# Nanobody variants against a cyanobacterial SH3b domain-containing protein

The target was an SH3b domain-containing protein from Cyanobacteriota, possibly one domain of a larger chain.

Target sequence: MKPRRFSIPILLATIAASFLFSESSAAQSCNYYAGRAVGGQTINIDTCSISRASYRSVDFVYYLGSDRIESQANCEDRVWTTFPERAVYSPQSVATMKMLNYVCNFDTRPSSRTDSAFVFDPPSNVRVSPNGNILCVVRSPQNIDLYGANGEWYYTDVCGSMGLIHSSQLRF

Starting nanobody: QLQLVESGGGLVQAGGSLRLSCTASGSAYYMGWFRQGPGKEREFVAYINLNSDTTYYADSVKGRFTISRDNAKNTLYLQMNSLKSEDTAVYYCAAVSKRLIPGRVWGKGTRVTVSS

The site lay mainly on target strands and adjoining loops. It combined aromatic and aliphatic residues, including Tyr62, Leu64, Trp80 and Tyr89, with the charged Asp67, Glu85 and Arg86. Numbering is sequential along each chain and follows no antibody scheme.

Nothing was assayed; all structures and effects on binding were predicted by a model. Each candidate carried one mutation of the template, the best binder up to that point, and was compared with it.

## The binder's third hypervariable loop (CDR3)

The first candidate carried I101T, replacing an isoleucine that only grazed target Gly39, Gln41, Leu64 and Tyr89. The mutation weakened predicted binding to the target and was not kept. No reliable bound arrangement emerged. Despite its light contact, isoleucine may have suited this partly hydrophobic surface, or the loop's shape, better than a polar residue.

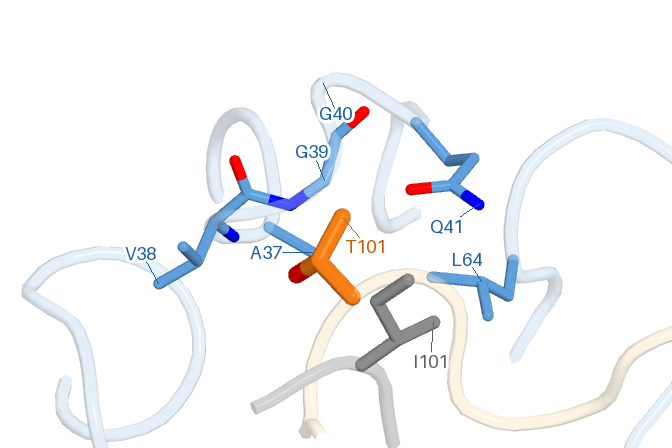
I101T laid onto the template's pose near target Gly39, Gln41 and Leu64, with the old side chain gray, the new one orange and target residues blue. These views use one predicted model apiece and draw its polar contacts as dashes; only those that persist from model to model count as bonds in the text.

R104L replaced an arginine that formed salt bridges with target Asp67 and Glu85 and a hydrogen bond to the backbone of target Phe83. It was expected to weaken the complex, and the template stood. The model could not place the variant with confidence, plausibly because leucine offers neither a charge nor a side-chain hydrogen-bond donor.

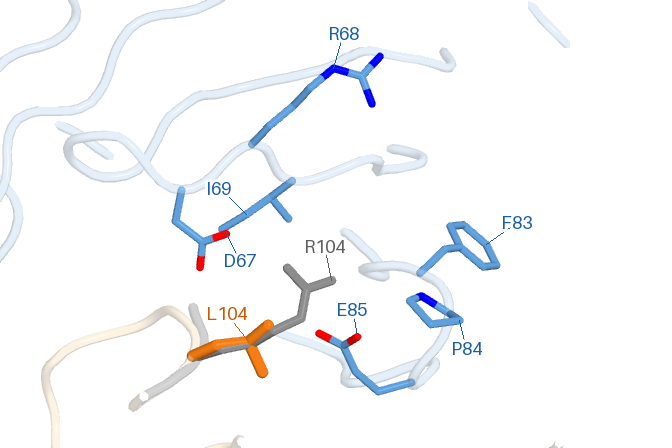
R104L laid onto the template's pose, with target Asp67, Phe83 and Glu85.

The binder was next altered by K98P, at a lysine with no persistent target contact. Its predicted grip was thereby greatly tightened, and this candidate became the template. Pro98 also lacked a persistent contact, but binder Tyr30 now packed against target Arg86, and binder Pro102 against target Thr96. Proline restricts the backbone and may have held CDR3 in a shape suited to the site.

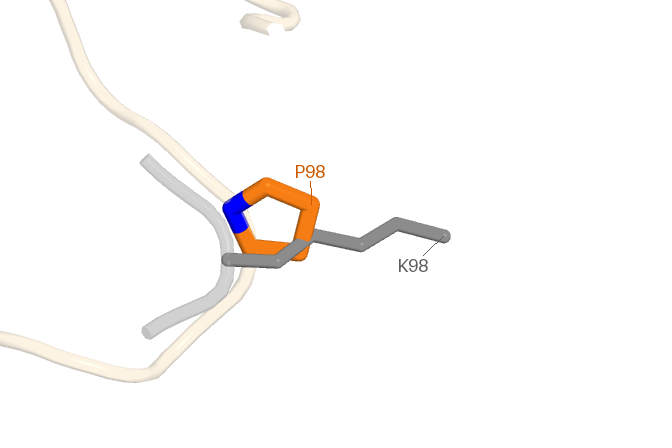
K98P, with no target residue near enough to be drawn.

On this template, R104I put a branched hydrophobic residue in place of the arginine engaging target Asp67, Glu85 and Phe83. The variant's computed affinity decreased sharply, and it was set aside. Its bound position was uncertain. Like leucine, isoleucine would leave the target's carboxylates without their positive partner.

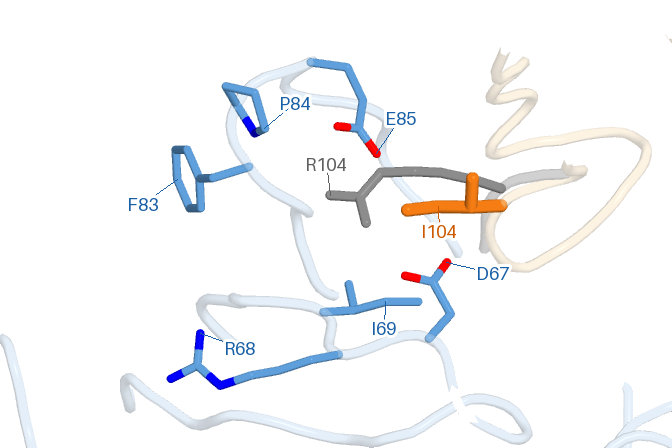
R104I superimposed on the template's pose beside target Asp67, Phe83 and Glu85.

P102F replaced a proline that lay against target Ala37, Leu64, Trp80 and Thr96 while its backbone hydrogen-bonded to target Tyr62. The mutation greatly weakened modelled binding, so proline was retained. No dependable contacts could be assigned. Hydrophobicity alone seemed insufficient: the phenyl ring may have been too large, and proline's backbone constraint was lost.

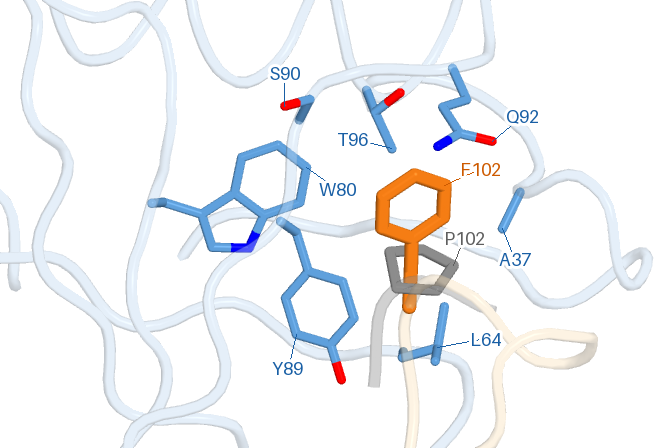
P102F among target Ala37, Leu64, Trp80 and Thr96.

I101R introduced a long, charged side chain where isoleucine brushed target Gln41, Leu64 and Tyr89. It was expected to weaken the complex substantially and was dropped. The model found no convincing placement. Together with the threonine result, this suggested a preference for a nonpolar residue here.

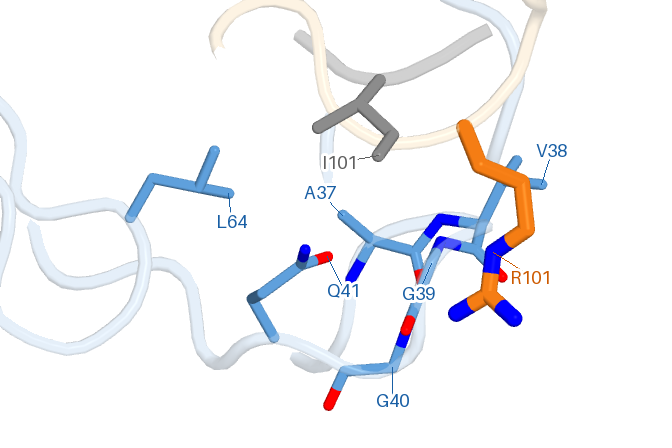
I101R laid onto the template's pose near target Val38, Gln41 and Leu64.

The binder was then altered by P102Q, at the proline nestled against target Ala37, Leu64, Trp80 and Thr96. Its modelled grip was loosened considerably, leaving the template unchanged. The bound geometry was unresolved. A flexible, polar amide was probably a poor substitute for a compact, rigid ring on this largely nonpolar patch.

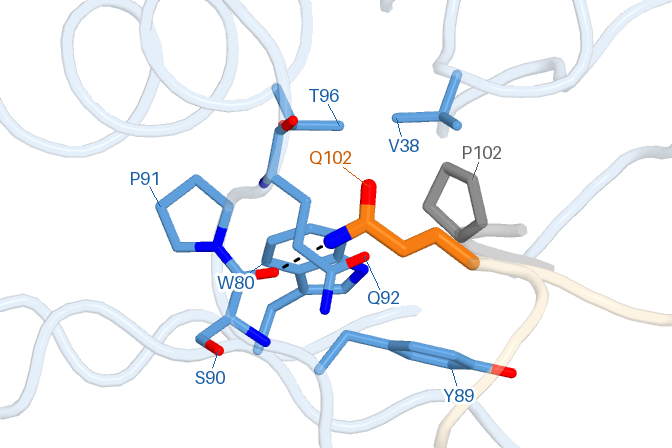
P102Q with target Trp80, Tyr89, Gln92 and Thr96.

## Contacts around target Glu85

R104S shortened the side chain that reached target Asp67, Glu85 and the Phe83 backbone. The variant's predicted affinity decreased steeply, and arginine stayed. No trustworthy complex was obtained. Serine can form hydrogen bonds, but it is uncharged and was presumably too short to span these partners.

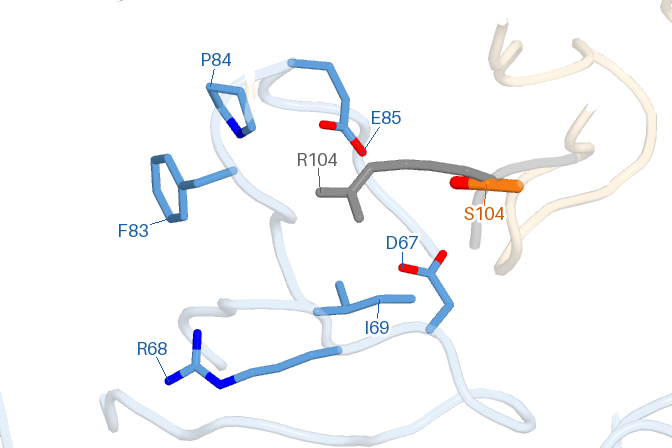
R104S overlaid on the template's pose, with target Asp67, Phe83 and Glu85.

Y30E, in the binder's CDR1, replaced a tyrosine that rested on target Glu85, Arg86 and Ala87 and hydrogen-bonded to the Arg86 backbone. The mutation markedly weakened predicted binding and was discarded. The variant could not be positioned reliably. Loss of the phenolic side chain was a likely cause, perhaps compounded by repulsion from target Glu85.

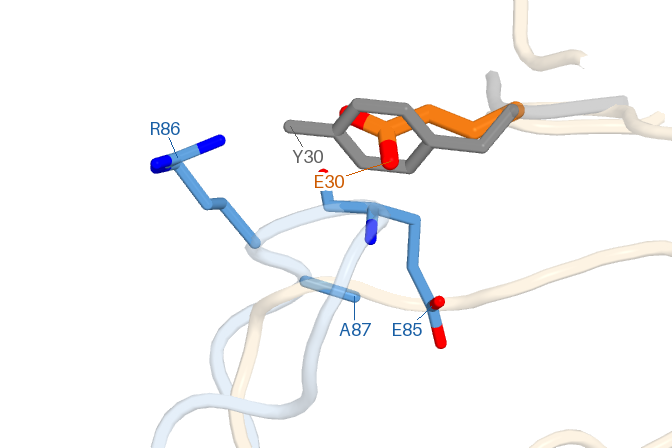
Y30E laid onto the template's pose beside target Glu85, Arg86 and Ala87.

R104Y placed a large neutral residue at the position bridging target Asp67 and Glu85. It was expected to leave the complex much weaker and was not adopted. Its contacts remained undetermined. Since aliphatic, small polar and aromatic replacements all fared poorly, arginine's combination of charge, reach and hydrogen-bond donors probably mattered.

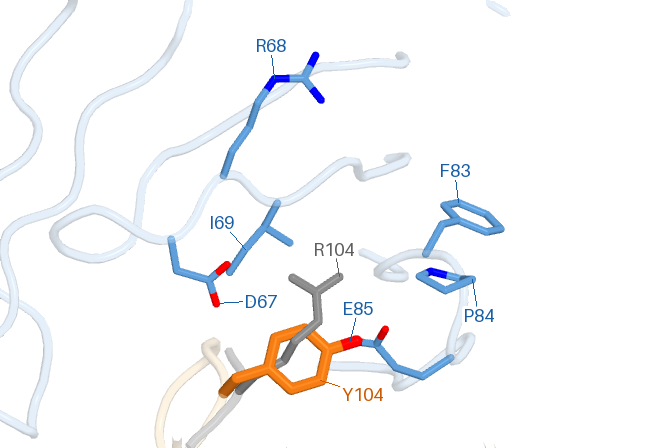
R104Y superimposed on the template's pose near target Asp67, Phe83 and Glu85.

## CDR3 and the surface around target Tyr89

The binder was altered by S97N, at a serine without lasting target contact. Its predicted grip was thereby tightened, and S97N joined K98P in the template. Asn97 made no lasting contact either, although binder Tyr56 gained packing against target Arg86, and binder Val96 against target Tyr89. The effect was probably indirect, perhaps through a shift in how the loop sat.

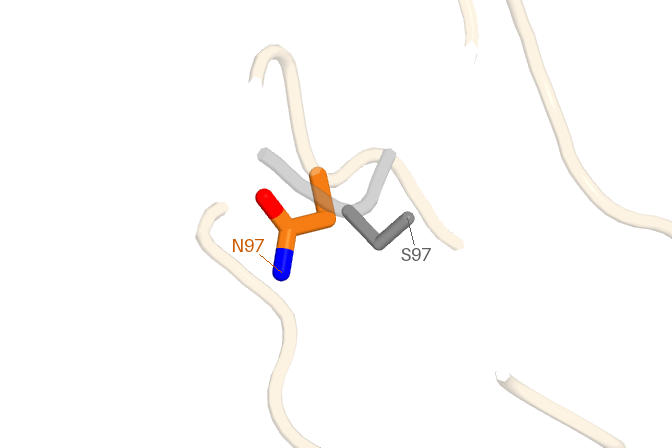
S97N with the old binder laid onto the new pose and no target residue close enough to be drawn.

G103E added an acidic side chain to a glycine that skimmed target Tyr62, Leu64, Ile69 and Tyr89. The variant's modelled affinity decreased greatly, so glycine was kept. No binding mode was well supported. There may have been little room for a side chain, especially a charged one, or the loop may have needed backbone angles that favor glycine.

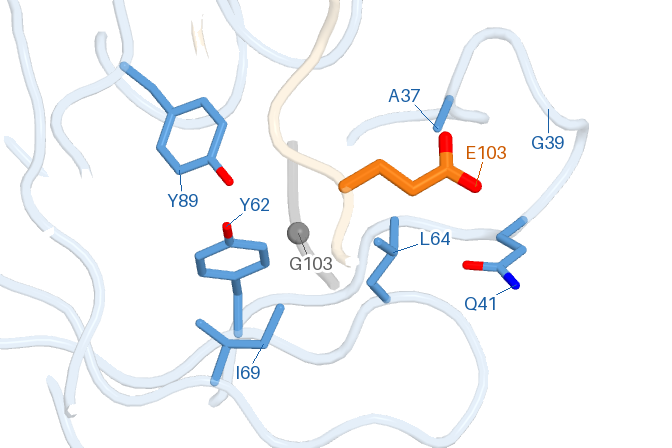
G103E with target Tyr62, Leu64, Ile69 and Tyr89.

P98W replaced the introduced proline, which in the current template packed against target Tyr89 and made a backbone hydrogen bond to target Gln92. The mutation weakened computed binding, and Pro98 remained. Trp98 still lay against Tyr89, but the hydrogen bond was absent. This fitted the inference that proline helped by setting the backbone's shape.

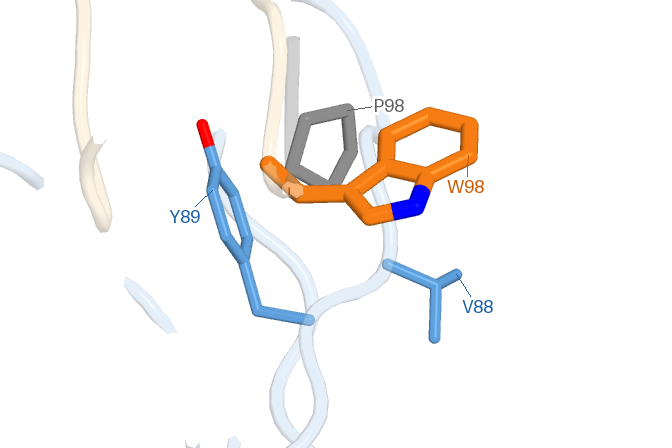
P98W beside target Val88 and Tyr89.

## The binder's CDR1

Y30F removed the hydroxyl from a tyrosine that now packed against target Arg86 and Ala87. It was expected to weaken the complex severely and was not carried forward. The model did not settle on a credible placement. The hydroxyl may have mattered through the hydrogen bond to the Arg86 backbone seen earlier, but that bond was not evident in this template, so the contacts did not fully explain the loss.

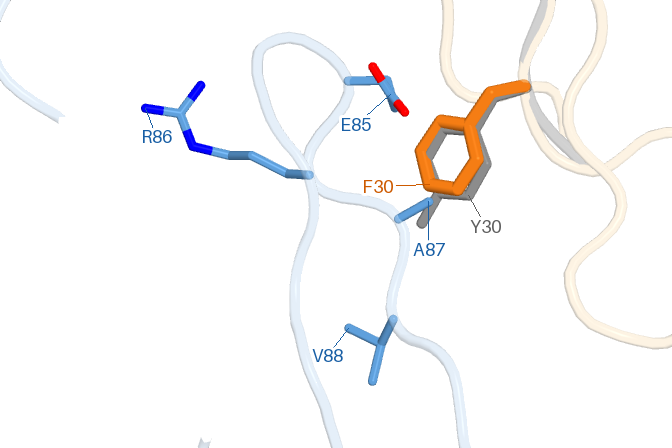
Y30F laid onto the template's pose, with target Glu85, Arg86, Ala87 and Val88.

The binder was altered by Y29D, at the neighbouring tyrosine, which had no consistent target contact. Its computed grip was thereby tightened, and the candidate became the template. Asp29 likewise had no consistent partner, leaving the gain unexplained by contacts.

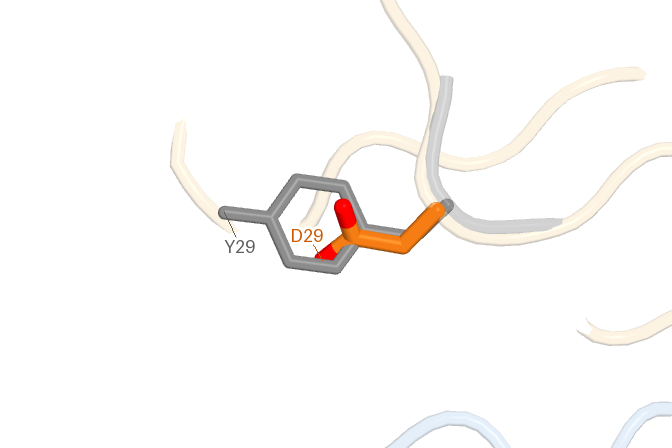
Y29D, with no target residue within drawing distance.

## The assembled interface

The highest-ranked design combined Y29D, S97N and K98P and was predicted to bind far better than the starting nanobody, with a confidently modelled interface.

Final nanobody: QLQLVESGGGLVQAGGSLRLSCTASGSADYMGWFRQGPGKEREFVAYINLNSDTTYYADSVKGRFTISRDNAKNTLYLQMNSLKSEDTAVYYCAAVNPRLIPGRVWGKGTRVTVSS

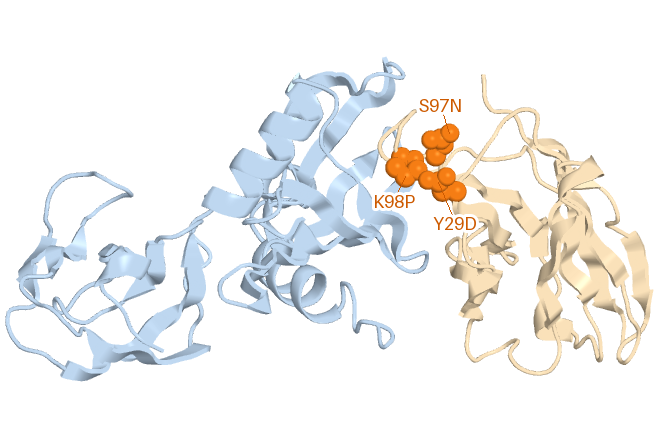
The whole final complex, with the target pale blue, the binder pale orange and the side chains at Y29D, S97N and K98P as orange spheres.

The predictions favored a binder anchored by Arg104, Pro102 and Tyr30. Arg104 paired with target Asp67 and Glu85 and bonded to the Phe83 backbone. Compact Pro102 fitted against target Ala37, Leu64, Trp80 and Thr96, with a backbone hydrogen bond to Tyr62. Tyr30, with its hydroxyl intact, covered target Arg86 and Ala87 and bonded to the Arg86 backbone. Binder Phe44, Tyr47, Tyr56, Val96 and Trp106 added contacts but were never varied.

Around these anchors, the predictions favored a CDR3 with rigid Pro98, nonpolar Ile101 and side-chain-free Gly103, along with Asn97 and the CDR1 residue Asp29, neither of which steadily touched the target. They argued against neutral residues at binder position 104, bulky or polar ones at 102, polar or charged ones at 101, glutamate at 103, and even the conservative exchange of Tyr30 for phenylalanine.